# Refining a minibinder against an archaeal PadR protein

The starting design is a 91-residue minibinder whose three helices lie against a largely helical target, an archaeal protein containing the N-terminal domain of the PadR transcription regulators.

Target sequence: MDKKEFSTKYMSKEMRRMIFKLMLLSEIKEKKRYPYELIELMATQKAAFIGSKKDEIKNDIYNIIRGLEKSGYVKIVSSNGRKQDKKYYKITPQGRAALLKSKKLMLSYMKELVRLVK

Starting binder sequence: DLYEKLSKKNRKLVKKILRKMYNLLVKVFNNFDDDDEDEIMEAVMEVEEEIVEDLENLDEEDREKVIEVLREMLEELKKKLMKVLDIDDDD

Predicted complex (target, then binder):
Amino acid sequence: MDKKEFSTKYMSKEMRRMIFKLMLLSEIKEKKRYPYELIELMATQKAAFIGSKKDEIKNDIYNIIRGLEKSGYVKIVSSNGRKQDKKYYKITPQGRAALLKSKKLMLSYMKELVRLVK
Amino acid sequence: DLYEKLSKKNRKLVKKILRKMYNLLVKVFNNFDDDDEDEIMEAVMEVEEEIVEDLENLDEEDREKVIEVLREMLEELKKKLMKVLDIDDDD
Repeated sequence: MDKKEFSTKYMSKEMRRMIFKLMLLSEIKEKKRYPYELIELMATQKAAFIGSKKDEIKNDIYNIIRGLEKSGYVKIVSSNGRKQDKKYYKITPQGRAALLKSKKLMLSYMKELVRLVK
Repeated sequence: DLYEKLSKKNRKLVKKILRKMYNLLVKVFNNFDDDDEDEIMEAVMEVEEEIVEDLENLDEEDREKVIEVLREMLEELKKKLMKVLDIDDDD
């Protein structure tokens, strides 16, 4: 069992981590993106929301993108055979469905908790 | 159910905290496309401070019970979300 104190930081951290993954997928939905572009977007525009430093965001983003690709939610769409060229990722139909379903799930679950917990 | 075993006072606090989290989530999702980073950040910080204050007003025993209930509820949401997204969660 994790001995770390369950504080409001932990609870807010878990919520923000779930939302962060959805934000990342939403950015790729808007247009194809390469990983460093996503790091800059999240570090400059969303850093305060996630409460993380740029280096921590970088590692998280690479890991999340790799997981999204393995799950079929994004795919690589640009490669010219040179290793230094940027690898762009584009959202797939499955990724769009997962994004919509995840937003609905979070909102409906939280709404029902507030309503039904007595 | 851990929630049902809480005192009336502590159940009311859990509900208050969940409502704050829900309202924040609605605000964040409504502003995904707005690029109003400062407004979202202020809302997140305000809600976090309110939740910390609410929990710190409890004695240690009640705080631990309330936190455990909230953790269980959020872990269940996390499990449901991972089924949809199928993504490993690295710390």

All structures and outcomes here are computed predictions, with no affinity measurements behind them.

From the binder's first helix and the following loop, Leu25, Phe29 and Phe32 cover a hydrophobic surface that includes target Ile19, Leu22, Met23 and Met106. On the second helix, binder Glu48 forms a salt bridge with target Arg16. The third brings binder Leu77 and Leu81 against target Met18 and Met106, then gives way to an acidic tail.

Each step makes one or more swaps in the incumbent, the best binder so far.

## Step 1. Positions 29, 41 and 74

Three swaps come together: phenylalanine 29 to tyrosine, methionine 41 to proline and leucine 74 to alanine, one in each helix. Phe29 nestles among target Leu22, Lys103, Met106 and Leu107, while Met41 touches target Ala48 and Leu74 target Met11.

After these swaps, the binder is predicted to hold the target more loosely than the incumbent does. No reliable pose emerges. A buried hydroxyl, a proline within a helix and a shortened hydrophobic side chain could each be responsible.

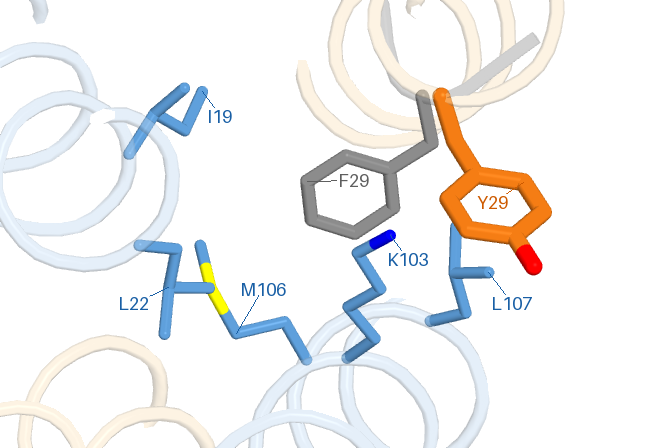
Phenylalanine 29 to tyrosine, overlaid on the earlier pose, with the old side chain gray, the new one orange and target residues, including Leu22 and Met106, blue. Here and below, any dashes link polar atoms that lie close in one sampled model; only those that persist from model to model count as bonds in the text.

## Step 2. Position 88

The swap is aspartate 88 to isoleucine, at a tail position with no lasting target contact.

The predicted effect on affinity is detrimental. The variant cannot be placed with confidence, so contacts offer no explanation.

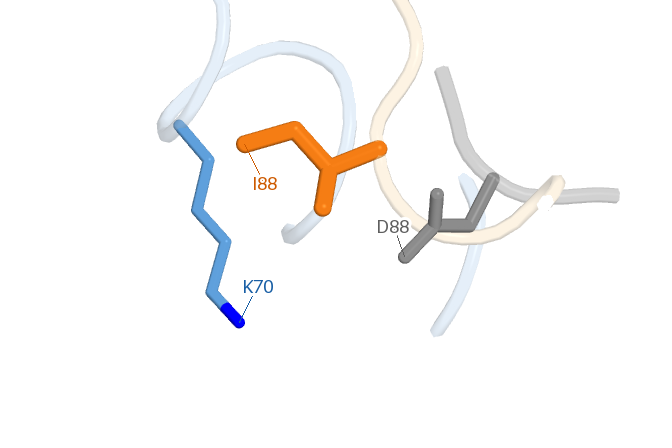
Aspartate 88 to isoleucine, with target Lys70.

## Step 3. Position 18

This step changes leucine 18 to glutamate in the first helix, where the leucine rests against target Leu113.

The modelled hold on the target is looser. The pose is uncertain, but a charged group is probably costly to bury against a nonpolar partner.

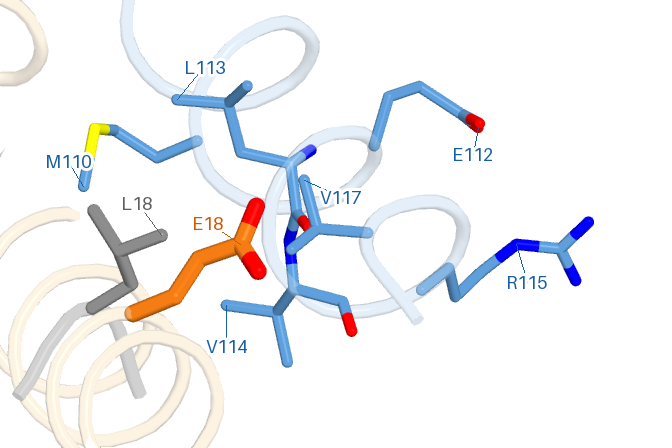
Leucine 18 to glutamate, overlaid on the earlier pose near target Leu113, Val114 and Val117.

## Step 4. Positions 48, 73 and 81

The swaps are glutamate 48 to glutamine, methionine 73 to isoleucine and leucine 81 to valine. Glu48 bonds with target Ser12 and Arg16. In the third helix, Met73 meets target Tyr109 and Leu113, and Leu81 meets target Met18, Ser102, Leu105 and Met106.

After these swaps, the binder is expected to hold on about as tightly as the incumbent, which stays. The pose is different, however: Gln48 grazes target Glu112, Ile73 lies on target Phe6 and Tyr10, and Val81 keeps only target Met106. The tie therefore says little about these swaps in the original pose.

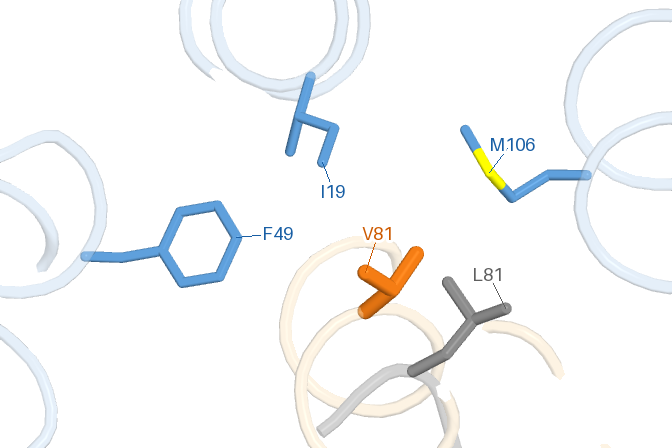
Leucine 81 to valine near target Ile19, Phe49 and Met106, with the old binder overlaid on the new pose.

## Step 5. Position 82

Late in the third helix, the swap is methionine 82 to lysine. The methionine has no persistent partner on the target.

The predicted effect on affinity is strongly beneficial, and the variant becomes the incumbent. Lys82 has no persistent partner either. Nearby, binder Lys78 gains target Met18 and binder Leu85 loses target Ala98, small changes that hardly explain so large a gain. Lysine may simply suit a position outside the interface better.

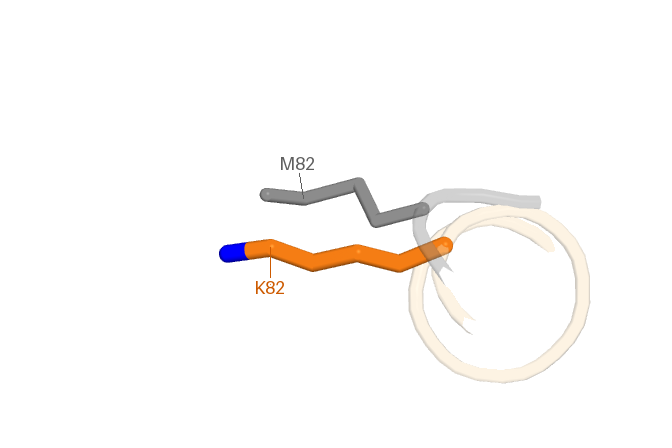
Methionine 82 to lysine, with no target residue near enough to draw.

## Step 6. Positions 37, 71 and 90

This step combines glutamate 37 to phenylalanine, arginine 71 to methionine and aspartate 90 to serine. Glu37, in the loop after the first helix, sits near the like charge of target Glu27. Arg71 in the third helix hydrogen-bonds to target Ser7, and Asp90 in the tail touches target Asn63.

The modelled hold is tighter, and all three swaps carry forward. Phe37 lies against target Met23, Glu27, Met42 and Lys46, Met71 meets target Phe6, Tyr10 and Met11, and Ser90 makes no regular contact. Less repulsion and more hydrophobic packing plausibly help, though no single swap can take the credit.

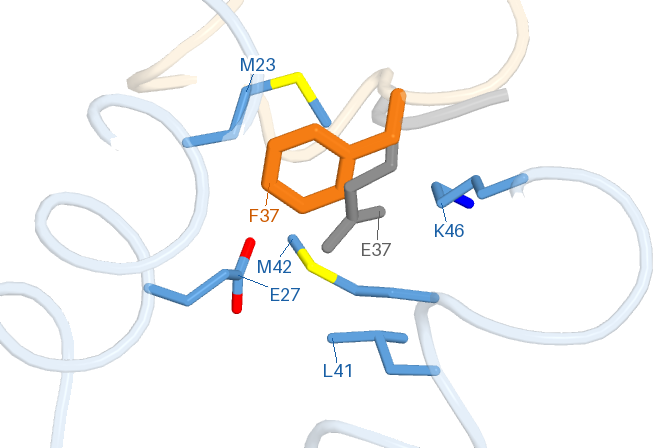
Glutamate 37 to phenylalanine, with target Met23, Glu27, Met42 and Lys46.

## Step 7. Positions 35, 76 and 85

The swaps are aspartate 35 to arginine, glutamate 76 to valine and leucine 85 to asparagine. Loop residue Asp35 lies near target Glu27, and Glu76 in the third helix rests on target Tyr109. Just beyond that helix, Leu85 touches target Leu22 and Tyr73.

After these swaps, the binder is predicted to hold on far more loosely than the incumbent. Arg35 forms a salt bridge with target Glu27 but approaches target Arg33, while Val76 keeps the old contact. Asn85 leaves target Leu22 and hydrogen-bonds to target Tyr73 and Ser102. The new bonds may not repay the charge repulsion and the burial of a polar amide.

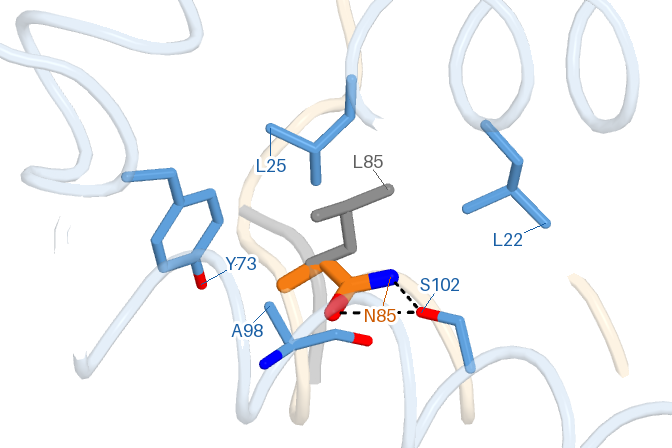
Leucine 85 to asparagine, with target Leu22, Tyr73, Ala98 and Ser102.

## Step 8. Positions 32, 37 and 76

This step changes phenylalanine 32 to tyrosine, phenylalanine 37 to leucine and glutamate 76 to threonine. Phe32 covers target Leu22, Met23, Ser26 and Lys103. Phe37 occupies the neighbouring patch around target Met23 and Lys46, and Glu76 touches target Tyr109.

The computed effect on affinity is detrimental. Tyr32 hydrogen-bonds to target Glu27 and the backbone of target Met23, but gives up target Leu22 and Lys103. Leu37 and Thr76 keep most earlier contacts. Poorer packing in the loop is a plausible cause, though the swaps are not separated.

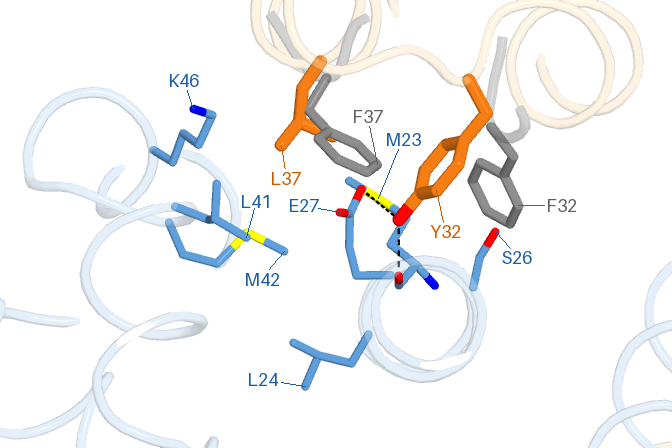
Phenylalanine 37 to leucine and phenylalanine 32 to tyrosine, with target Met23, Ser26, Glu27 and Lys46.

## Step 9. Position 52

The swap is valine 52 to aspartate in the second helix, where the valine only brushes target Thr8.

The predicted hold is tighter, making this the incumbent. Asp52 hydrogen-bonds to target Thr8, whose hydroxyl a valine side chain cannot satisfy. That bond likely contributes, as may the new packing of binder Val28 against target Ile19 and Phe49.

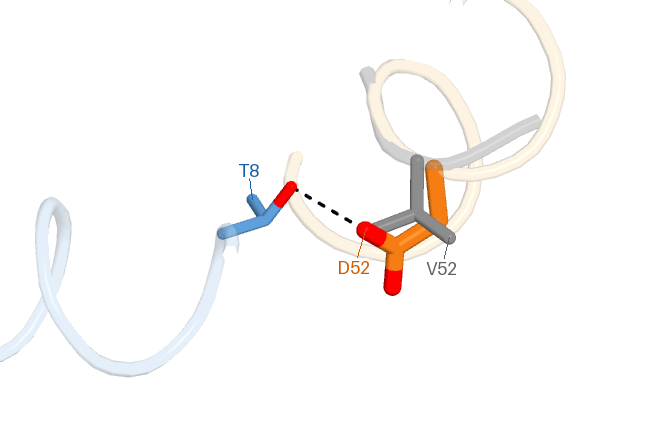
Valine 52 to aspartate beside target Thr8, with the old binder overlaid on the new pose.

## Step 10. Position 77

This step changes leucine 77 to tyrosine. The leucine projects from the third helix among target Met15, Met18, Met106 and Tyr109.

After the swap, the binder is expected to hold on much more loosely than the incumbent. Tyr77 hydrogen-bonds to the backbone of target Met106 and reaches target Met110 and Leu113, but leaves target Met15 and Met18. Binder Val28 and Ile40 also lose target Phe49, suggesting that the ring is too bulky to fit without disturbing the wider interface.

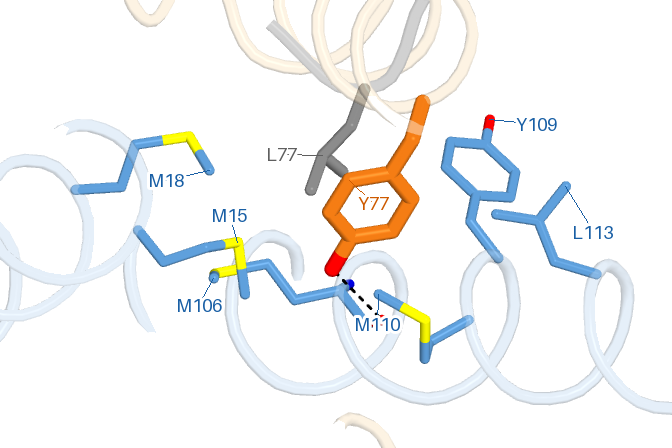
Leucine 77 to tyrosine, among target Met15, Met18, Met106 and Tyr109.

## Step 11. Position 88

The swap of aspartate 88 to isoleucine returns, now in an incumbent whose Asp88 lightly touches target Asn63 and Gly67.

The predicted effect on affinity is strongly detrimental. Ile88 skims target Met18 and Lys21, and binder Glu48 loses its hydrogen bond to target Ser12. The tail may favor a charged residue here, but such faint local contacts leave the cause unclear.

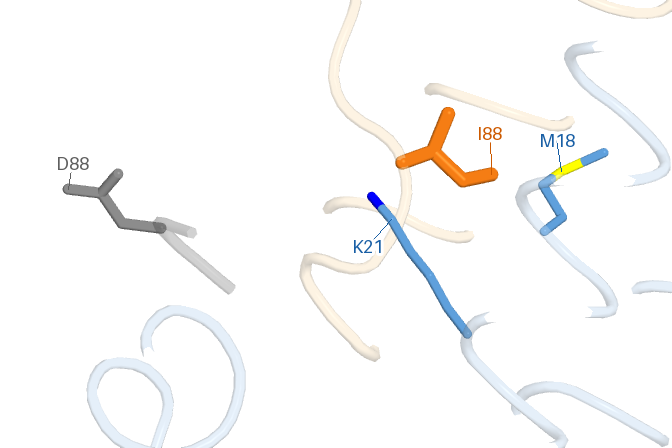
Aspartate 88 to isoleucine near target Met18 and Lys21, with the old binder overlaid on the new pose.

## Step 12. Positions 37, 44 and 81

The swaps are phenylalanine 37 to leucine, valine 44 to tyrosine and leucine 81 to valine. Phe37 now rests on target Met23, Lys46 and Phe49. Val44 in the second helix grazes target Ser12, Arg16 and Phe49, and Leu81 spans target Met18, Ser102, Leu105 and Met106.

The modelled hold is looser. Tyr44 packs more fully against the same neighbours, but Leu37 retains only target Lys46, and Val81 only target Met18 and Met106. The two smaller side chains probably surrender more than the tyrosine adds.

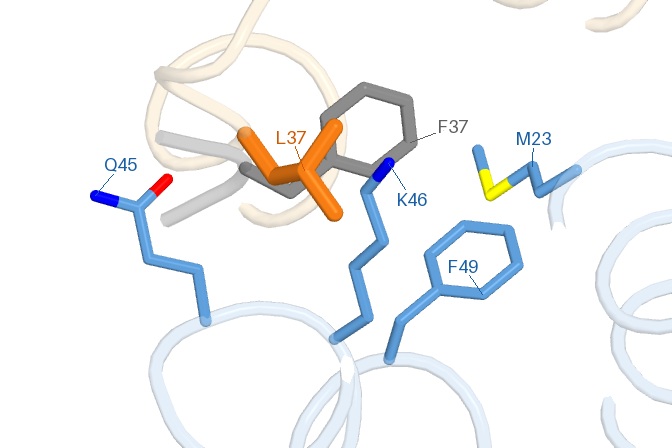
Phenylalanine 37 to leucine, with target Met23, Gln45, Lys46 and Phe49.

## Step 13. Position 37

A lone swap, phenylalanine 37 to arginine, replaces the ring that lies on target Met23, Lys46 and Phe49.

After the swap, the binder is predicted to hold on more loosely than the incumbent. Arg37 trades those partners for a salt bridge with target Glu27 and a contact with target Gln45. As the variants carrying leucine also fare worse, broad aromatic packing seems to suit this site best.

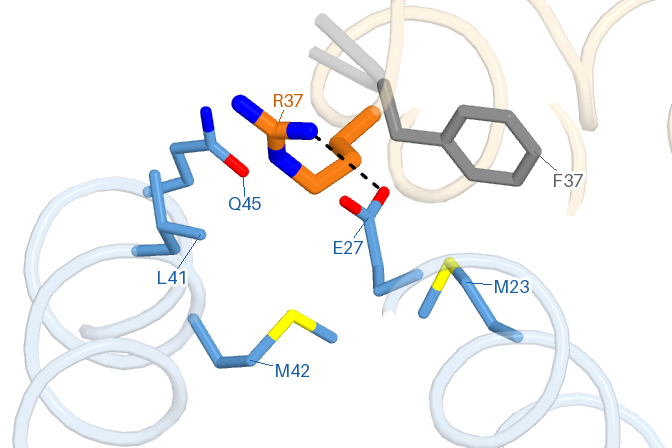
Phenylalanine 37 to arginine near target Met23, Glu27 and Gln45, with the old binder overlaid on the new pose.

## Step 14. Position 91

The swap is aspartate 91 to asparagine at the tip of the tail, which just reaches target Asn63 and Arg66.

No appreciable effect on affinity is expected, and the incumbent stays. Asn91 brushes only target Asn63, so this peripheral side-chain charge appears to matter little.

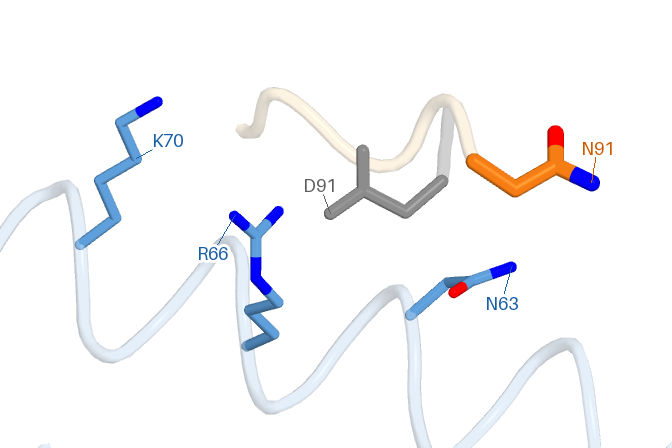
Aspartate 91 to asparagine, with target Asn63, Arg66 and Lys70.

## Step 15. Positions 41, 78 and 88

This step combines methionine 41 to arginine, lysine 78 to methionine and aspartate 88 to isoleucine. Met41 covers target Ala48 and Phe49. Lys78 in the third helix forms a salt bridge with target Glu14 and touches target Met18, while Asp88 skims target Asn63 and Gly67.

The computed hold is looser, and the pose shifts. Arg41 finds no stable partner, Met78 meets target Glu14, Met15 and Met18 without a salt bridge, and Ile88 reaches target Met18 and Lys21. Any of the three could contribute, and Ile88 is already unfavorable alone.

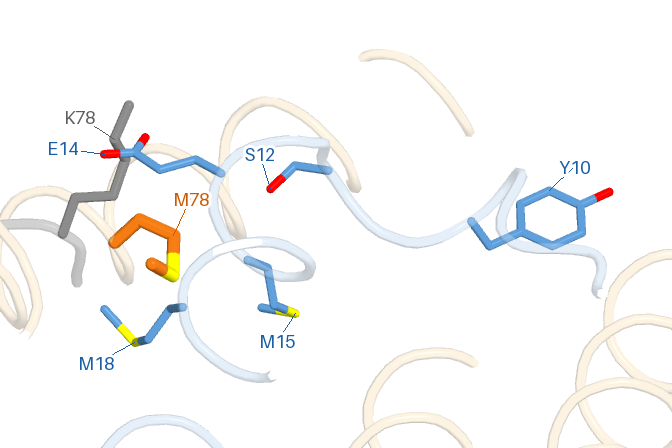
Lysine 78 to methionine, with target Glu14, Met15 and Met18.

## Step 16. Position 78

The single swap of lysine 78 to tyrosine replaces the same partner of target Glu14 and Met18.

After the swap, the binder is predicted to hold on far more loosely than the incumbent. Tyr78 lies against target Glu14, Met15 and Met18, but the pose shifts and binder Val28 leaves target Ile19 and Phe49. Neither tyrosine nor methionine can pair with the target's negative charge, which suggests that the salt bridge helps position the binder.

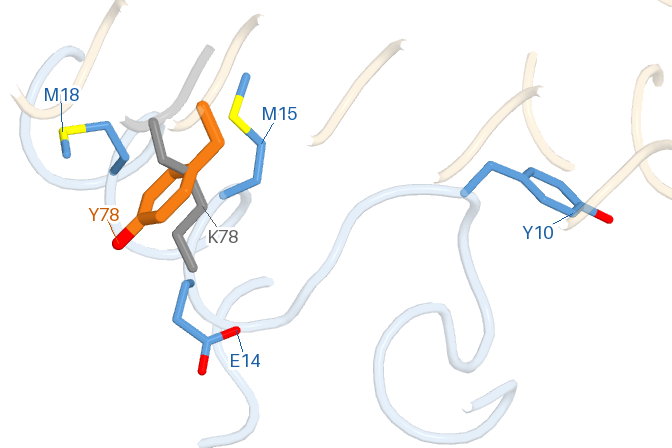
Lysine 78 to tyrosine, with target Tyr10, Glu14, Met15 and Met18.

## Step 17. Position 89

The swap is aspartate 89 to glycine. This tail aspartate forms a salt bridge with target Lys21 and touches target Asn63 and Ile64.

The modelled hold is neither tighter nor looser, so the incumbent stays. Gly89 keeps none of those contacts. A salt bridge on a presumably mobile tail may be worth little.

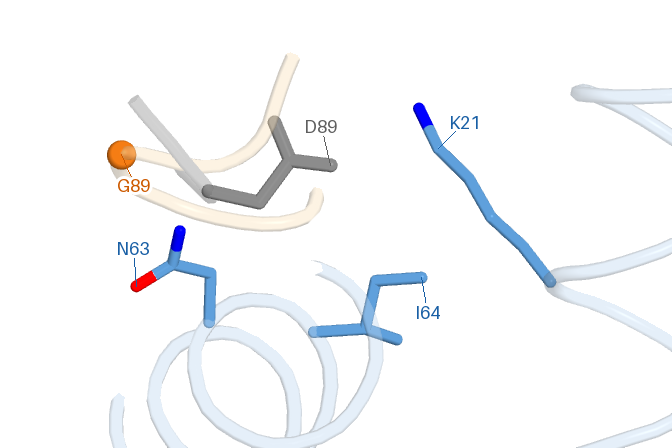
Aspartate 89 to glycine, with target Lys21, Asn63 and Ile64.

## The resulting design and what the target favors

The best design is the incumbent from step 9: DLYEKLSKKNRKLVKKILRKMYNLLVKVFNNFDDDDFDEIMEAVMEVEEEIDEDLENLDEEDREKVIEVLMEMLEELKKKLKKVLDIDDSD

It carries Phe37, Asp52, Met71, Lys82 and Ser90 as its changes from the start. It is predicted to bind far better than the starting design, with a confidently modelled interface.

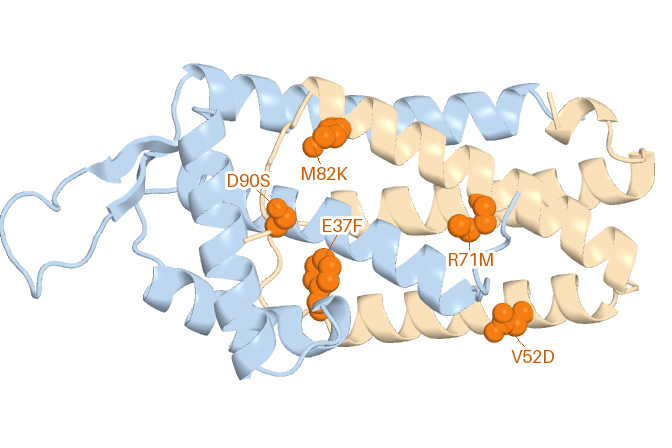
The whole final complex, with the target pale blue, the binder pale orange and side chains that differ from the start as orange spheres.

The predictions favor a hydrophobic centre, with binder Leu18, Leu25, Phe29, Phe32, Leu74, Leu77 and Leu81 covering the target's methionine- and leucine-rich helices. They prefer leucine to tyrosine at binder position 77, and phenylalanine among the residues tried at 37. Met71 adds packing against target Tyr10, though it is never tested alone.

Around that centre, the favored design matches polar groups: binder Asp52 with target Thr8, binder Lys78 with target Glu14, and binder Glu48 with target Lys9, Ser12 and Arg16. Lysine at binder position 82 and aspartate at 88 are favored despite little direct contact, whereas 89 and 91 tolerate the neutral residues tried.

The predictions argue against glutamate at binder position 18, arginine at 37, tyrosine at 77 or 78, and isoleucine at 88. In these models, a new hydrogen bond or salt bridge is a poor trade when it displaces established hydrophobic packing.